Shaping a nanobody against a STAS/SEC14 domain protein

The starting design is a 113-residue nanobody set against a helical face of a STAS/SEC14 domain-containing protein from unclassified Deltaproteobacteria. Every structure and binding effect described here comes from prediction, and none has been measured. Residues are numbered sequentially along each chain, with no antibody numbering scheme.

Target sequence: MSEIVIDHSCKPIIFAKFTGPPEDQGILKYLDASDVDIARGEPYVLILEAMKLDTLSTTQRKLFASWIETNRLEIQRLCAGQAYVVPSVLQRMVIRSIFMLQPMPVAYKVFSTPKEAWEWCLERLEENNVTFEERIRTCPISA

Starting nanobody: QVQLVESGGGLVQPGRSLRLSCAASGYSKRFFRMAWYRQAPGKQRELVASITIIGLTDYADSVKGRFTISRDNGKNTVYLQMNSLKPEDTAVYYCNVGGELYWGQGTQVTVSS

Predicted starting complex, target first:
Amino acid sequence: MSEIVIDHSCKPIIFAKFTGPPEDQGILKYLDASDVDIARGEPYVLILEAMKLDTLSTTQRKLFASWIETNRLEIQRLCAGQAYVVPSVLQRMVIRSIFMLQPMPVAYKVFSTPKEAWEWCLERLEENNVTFEERIRTCPISA
Amino acid sequence: QVQLVESGGGLVQPGRSLRLSCAASGYSKRFFRMAWYRQAPGKQRELVASITIIGLTDYADSVKGRFTISRDNGKNTVYLQMNSLKPEDTAVYYCNVGGELYWGQGTQVTVSS
Repeated sequence: MSEIVIDHSCKPIIFAKFTGPPEDQGILKYLDASDVDIARGEPYVLILEAMKLDTLSTTQRKLFASWIETNRLEIQRLCAGQAYVVPSVLQRMVIRSIFMLQPMPVAYKVFSTPKEAWEWCLERLEENNVTFEERIRTCPISA
Repeated sequence: QVQLVESGGGLVQPGRSLRLSCAASGYSKRFFRMAWYRQAPGKQRELVASITIIGLTDYADSVKGRFTISRDNGKNTVYLQMNSLKPEDTAVYYCNVGGELYWGQGTQVTVSS
């Protein structure tokens, strides 16, 4: 059974990881936590790492798309960028299919490693004048 | 400020039905996921059922086949149809939206002879 890990210890960078193939309960947990994050009303960037994203069903892709649709204005207001850490073109195609259903309203980028995603997210925060503690300039995630 | 108002609770005999409603007010945005939880005396609060904006439902094993969750997205309202009620369904039922953000005050359901 896969788990969703969500780490807020380095806000405004929020890191989430599906440890295996995403399942309905893990997806709902992730999206519930995302509701809380946008309701907090603070600027953020997101890193989502998922190695088995190609296993998502059509219904599961629609869950992600419907969450974006429901929260479009809040995402536009609060999210400075979304980074996806995925291993291959297959997962990139899944991300694209979700965004064909509901376009991501903010900048996003796909990476092979968490370190690259972290560096990009810091750039997004700086470009959007979001202040953050110096300690988060070093990615805590081991590859 | 989001406010959730539950209604429809009461005292009923085993085997009977109740329909709970929860209307969200003070917020014009549709909620992605709406849920019913319950808490019996001395027990932890547990998920009974949830429904997403696209209609994907989830039920506790103890209520599958007896309870049906539904929602009206235009009214920001969630319903729980509870059929074939049993004494073990006795609890305070809470409406929940926004993940863990917003909770109703609860409505008592008591199933007893």

In the binder's CDR1 loop, F32 rests on the target's L31, L63, S66 and W67. R33 lies against target L28 and forms a salt bridge with D32, while K29 hydrogen-bonds to target N71 and pairs with E74. In CDR2, T52, I54 and L56 gather around target L63, with I54 also reaching K62, and D58 hydrogen-bonds to target Q25. From CDR3, L101 covers target V36 and A39.

Each round edits the current lead, the best design so far, and is judged against it. Edited residues are always the binder's, and the partners they touch are the target's.

The first round makes G99->L in CDR3, where the glycine grazes D32 and D35. The variant is predicted to lose much of its affinity, and no reliable bound arrangement emerges. There may be no room for a leucine here, or the loop may need glycine's flexibility.

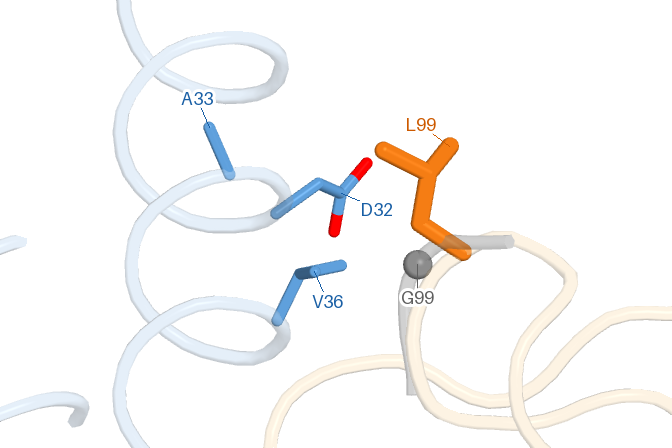
G99->L near target D32, A33 and V36, with the old side chain gray, the new one orange and target residues blue, as in all the close-ups. Here and below, any dashes link polar atoms that lie close in one sampled model; the text counts only contacts that most of the models share.

Next door, E100->T replaces a glutamate that only brushes V36. The edit makes predicted binding stronger, and this becomes the current lead. Threonine touches V36 just as lightly, so contacts don't explain the gain. Removing a negative charge near the target's acidic D32 and D35 may help.

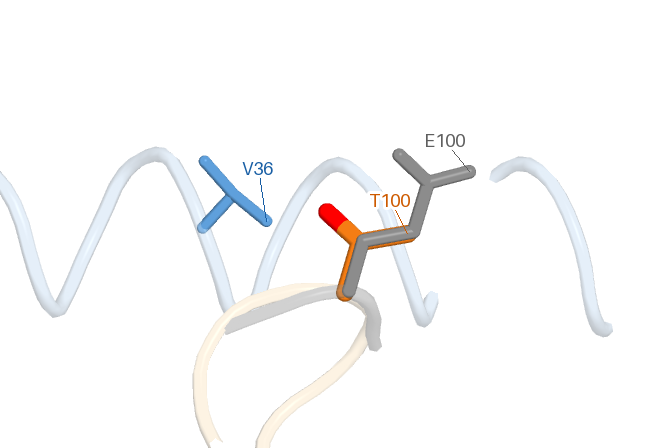
E100->T beside target V36.

Round three combines R30->Q, I54->V and L56->N. R30 grazes T70, I54 leans on K62 and L63, and L56 meets L63. All told, the variant is expected to bind far more weakly. Q30 still grazes T70 and N56 keeps L63, but V54 merely brushes S66, and binder T52 loses L63. Thinner nonpolar cover around L63 is a plausible cause, though no single edit can be blamed.

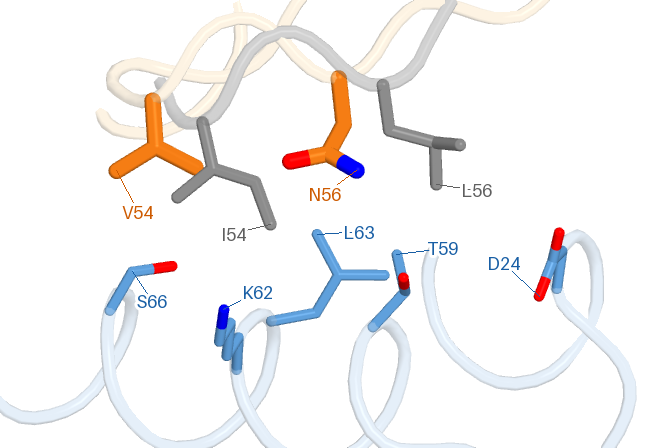
I54->V and L56->N with target D24, T59, K62, L63 and S66.

Then come F32->T, I53->N and Y102->M. In the current lead, F32 sits on L31, S66 and W67, I53 skims S66 and T70, and Y102 skims A39. With these edits, the binder may well bind much less avidly. T32 keeps L31 and hydrogen-bonds to D35, N53 hydrogen-bonds to S66, and M102 finds no lasting partner. Binder T52 and L56 pick up L28 and T59, but K29 loses its bond to N71. The new polar contacts apparently cannot repay the losses, which include the ring against W67.

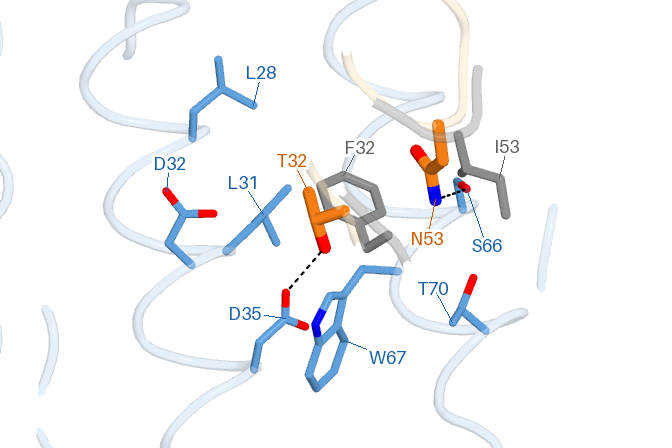
F32->T and I53->N with target L31, D35, S66 and W67.

Round five makes T52->V, D58->N and T100->E. T52 rests on L63, while D58 and T100 lightly touch Q25 and V36. The variant loses a great deal of predicted affinity. N58 hydrogen-bonds to Q25, V52 only skims L28 and L63, E100 still brushes V36, and binder R33 comes off L28. Undoing the earlier gain at position 100 probably accounts for part of the drop.

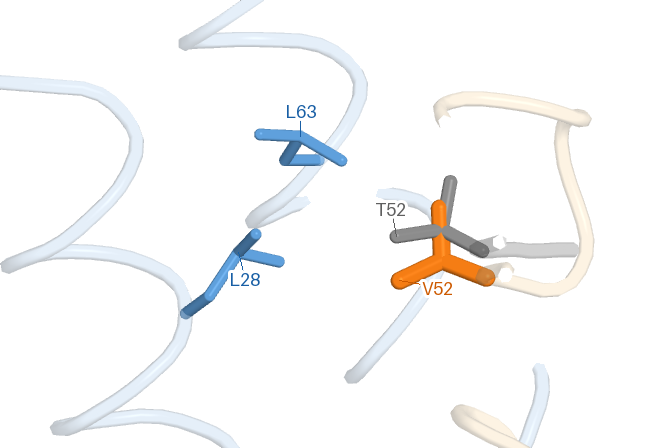
T52->V near target L28 and L63.

F32->I swaps the ring on L31, S66 and W67 for a branched aliphatic group. This makes modelled binding much weaker. Isoleucine keeps S66 and W67 but trades L31 for L63. Binder I54 and L56 gain T59, and L56 leaves L63. Being hydrophobic seems insufficient here, perhaps because a flat ring fits the site better.

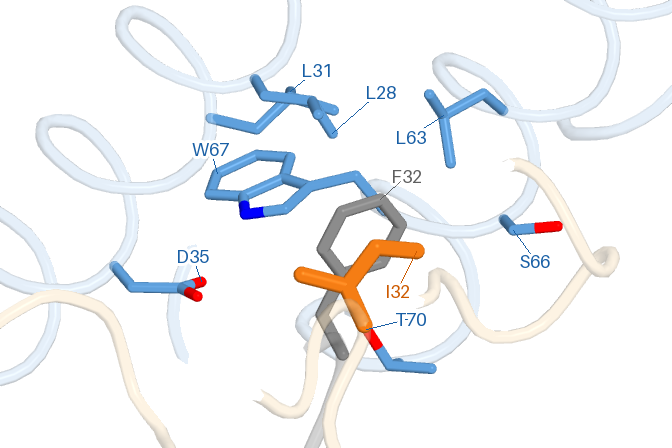
F32->I among target L31, L63, S66 and W67.

F32->Y adds a hydroxyl to that same ring on L31, S66 and W67. Overall, the variant is predicted to bind far more weakly. Tyrosine contacts L31, L63, W67 and T70, but loses S66 and makes no hydrogen bond. In this setting, the hydroxyl may be buried without a partner, which is usually costly.

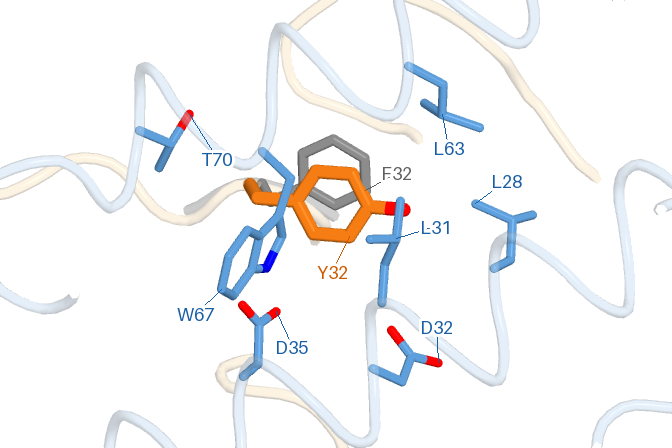
F32->Y among target L31, L63, W67 and T70.

Back in CDR2, I54->L moves the branch point of a side chain lying on K62 and L63. With leucine, the binder is expected to bind much less avidly. L54 keeps both partners and adds S66, so the contacts offer no explanation for the loss.

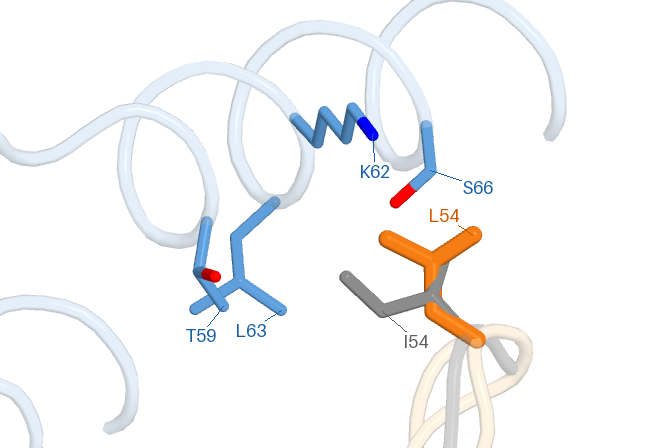
I54->L against target K62, L63 and S66.

L101->D puts a carboxylate in place of the CDR3 leucine covering V36. The variant suffers a large loss of predicted affinity. Aspartate holds no steady contact with the target. It likely gives up useful hydrophobic packing while bringing negative charge toward D35.

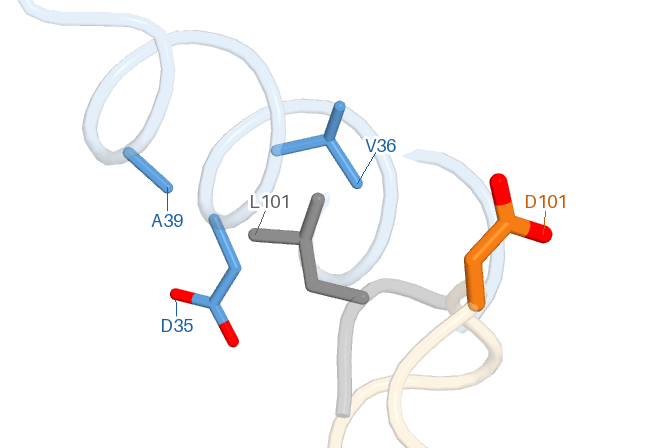
L101->D near target D35, V36 and A39.

Round ten tries L56->W, enlarging a CDR2 residue that rests on L63. The edit makes computed binding weaker. Tryptophan retains L63 and reaches D24, but forms no hydrogen bond with it. Its bulky double ring may crowd the acid without giving it a polar partner.

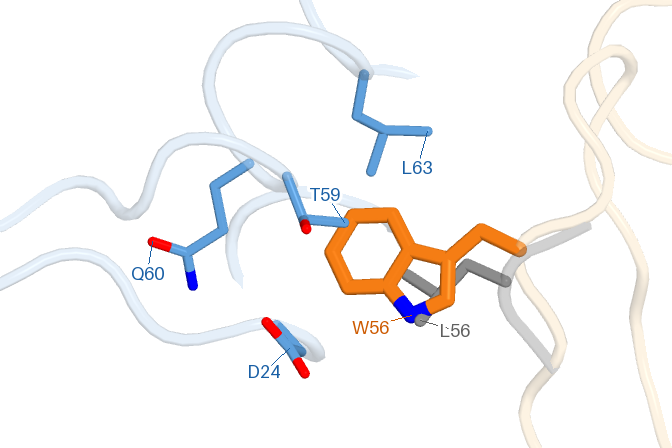
L56->W with target D24, T59, Q60 and L63.

K29->R, T52->V and G98->I change all three loops at once. K29 hydrogen-bonds to N71 and both touches and pairs with E74, T52 sits on L63, and G98 grazes D35 and V36. Taken together, the edits are predicted to leave binding far weaker, with no trustworthy placement on the target. Filling another CDR3 glycine position is a suspect, but its effect cannot be separated from the others.

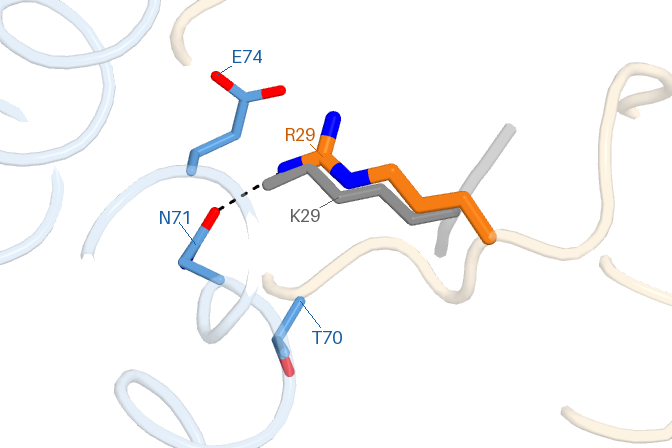
K29->R near target T70, N71 and E74.

The next set is L56->K, L101->Q and Y102->L, at residues that rest on L63, cover V36 and skim A39, respectively. With these, the binder may well bind far less avidly. K56 keeps L63 and forms a salt bridge with D24. In CDR1, K29 settles against N71, R30 pairs with E69 and F32 reaches T70. Yet Q101 and L102 both lose touch with the target. As with aspartate, a polar residue at 101 abandons V36, which may outweigh the new charge pairs.

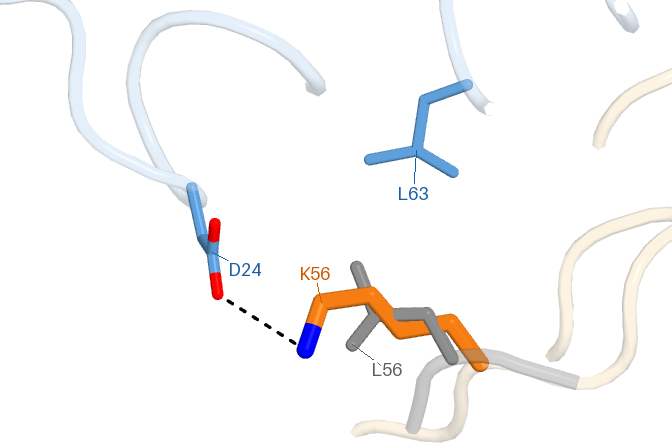
L56->K with target D24 and L63.

Round thirteen brings F31->I, F32->Y and T52->V. F31 has no steady partner, F32 sits on L31, S66 and W67, and T52 meets L63. The variant gains predicted affinity and becomes the current lead, with all three edits carried forward. I31 likewise makes no lasting contact, V52 stays on L63, and binder K29 loses its salt bridge to E74. Y32 keeps the old ring's partners, adds T70, and hydrogen-bonds to S66 and the backbone of L63.

Tyrosine alone lacked those bonds and fared badly, and V52 appeared in two losing combinations. The accompanying edits may let the ring settle where its hydroxyl is satisfied, but the credit belongs to the set.

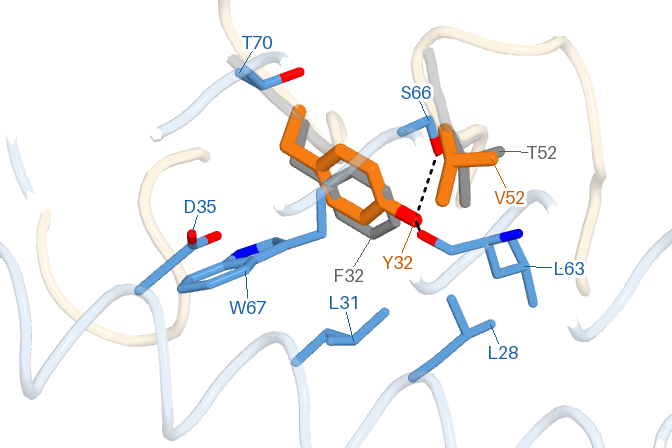
F32->Y and T52->V with target L31, L63, S66, W67 and T70.

L56->Y replaces a leucine that now lies on both T59 and L63. It makes predicted binding stronger, giving a new current lead. Tyrosine keeps both partners, lies against D24 and hydrogen-bonds to it. Binder R30 also gains T70 and a bond to the E69 backbone, and I54 gains S66. Unlike tryptophan in the earlier lead, this ring offers the acid a hydrogen bond while covering L63, which plausibly explains the gain.

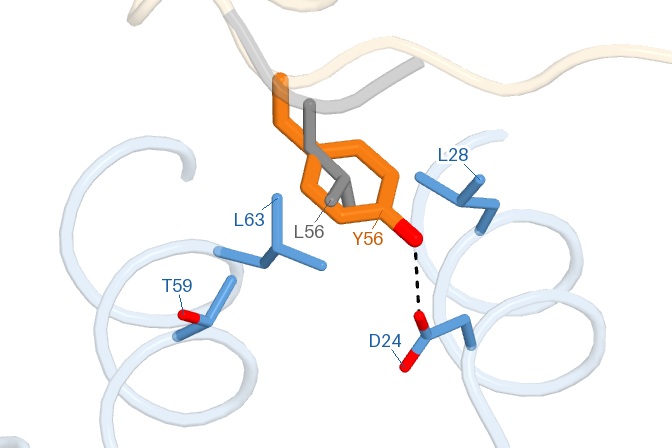
L56->Y with target D24, L28, T59 and L63.

R30->P removes the arginine that touches T70 and bonds to the E69 backbone. On balance, the variant is expected to bind about as well, and the current lead stays. Proline only brushes T70. Either the arginine's contacts are worth little, or a stiffer loop makes up for them.

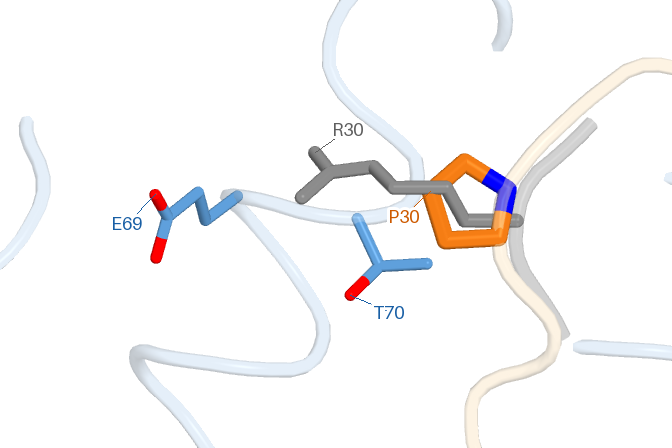
R30->P near target E69 and T70.

I54->Y places a ring where isoleucine meets K62 and S66. With it, the binder may well bind much as before, so the edit is not kept. Y54 holds both partners and adds L63, while binder V52 loses L63. One residue seems simply to take over from another.

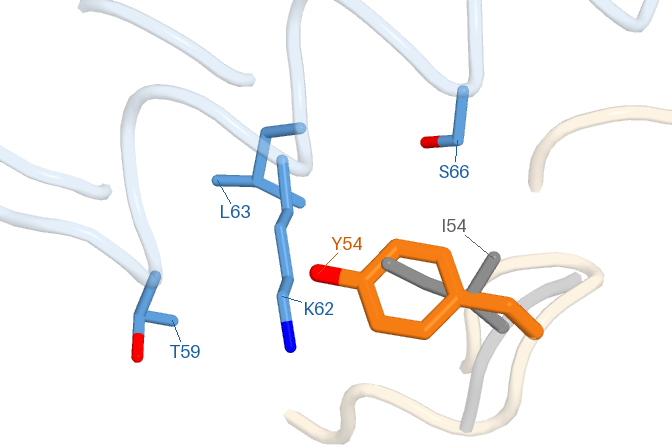
I54->Y against target K62, L63 and S66.

R30->H returns to the arginine on T70 and the E69 backbone. This variant loses much of its predicted affinity, and the binder shifts on the target. H30 lies against S66 and E69 and hydrogen-bonds to E69. Binder Y32 gains L28, L63 and a bond from its own backbone to T70, but loses its bond to the L63 backbone. K29 lets go of N71 and E74. Since proline was tolerated, the damage probably comes from the shift more than from the missing arginine.

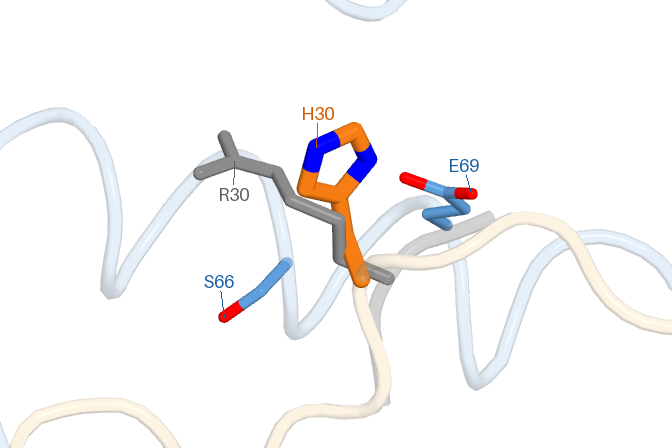
R30->H near target S66 and E69, with the old binder laid onto the new pose.

Y56->H shrinks the ring that bonds to D24 and lies on D24, T59 and L63. It makes predicted binding little different, and the current lead stands. Histidine keeps the D24 hydrogen bond and the L63 contact, suggesting that these matter more than reaching T59.

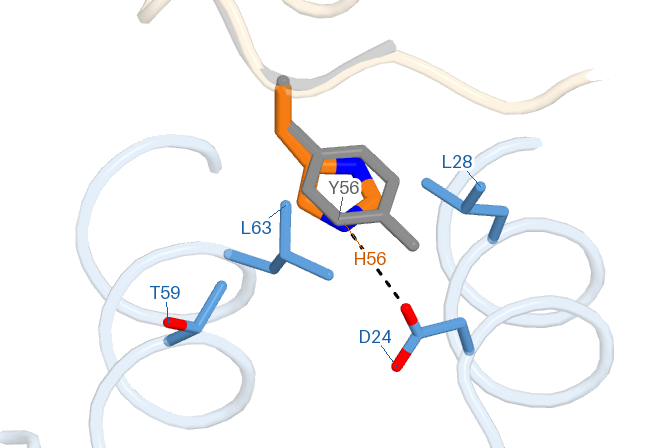
Y56->H with target D24, L28, T59 and L63.

The best design overall is the one from round fourteen, carrying F31->I, F32->Y, T52->V, L56->Y and E100->T. It is predicted to bind far more strongly than the start, with a confidently modelled interface.

Final nanobody: QVQLVESGGGLVQPGRSLRLSCAASGYSKRIYRMAWYRQAPGKQRELVASIVIIGYTDYADSVKGRFTISRDNGKNTVYLQMNSLKPEDTAVYYCNVGGTLYWGQGTQVTVSS

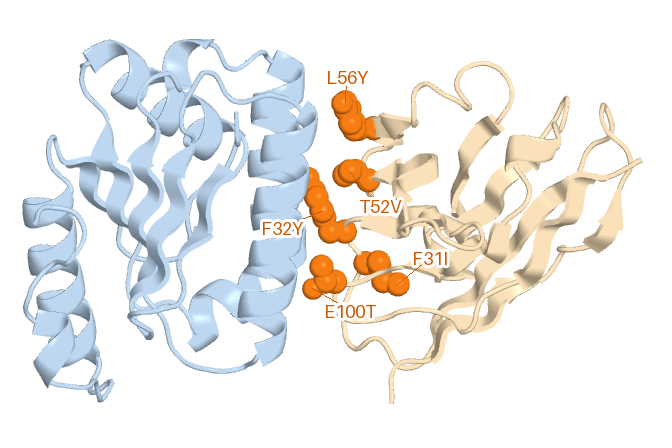
The whole final complex, with the target pale blue, the binder pale orange and side chains that differ from the start as orange spheres.

For this target, the predictions favor an aromatic ring at binder position 32, against target L31, S66 and W67. Tyrosine succeeds there in the company of I31 and V52, where it finds hydrogen bonds, but not alone. Position 56 does best with a ring that covers target L63 and hydrogen-bonds to D24, either tyrosine or histidine. Nearby, V52 rests on L63, and position 54 accepts isoleucine or tyrosine. CDR3 is best left with leucine at 101 on target V36, uncharged threonine at 100, and glycine at 99 and probably 98. Binder R33, paired with target D32, and K29, bonded to N71, persist in the final design, though neither was tested alone.

The predictions argue against bulk at those glycines, polar residues at 101, nonaromatic residues at 32, leucine at 54, tryptophan at 56 and histidine at 30. They also give little reward for a new hydrogen bond or salt bridge that arrives at the expense of existing hydrophobic packing.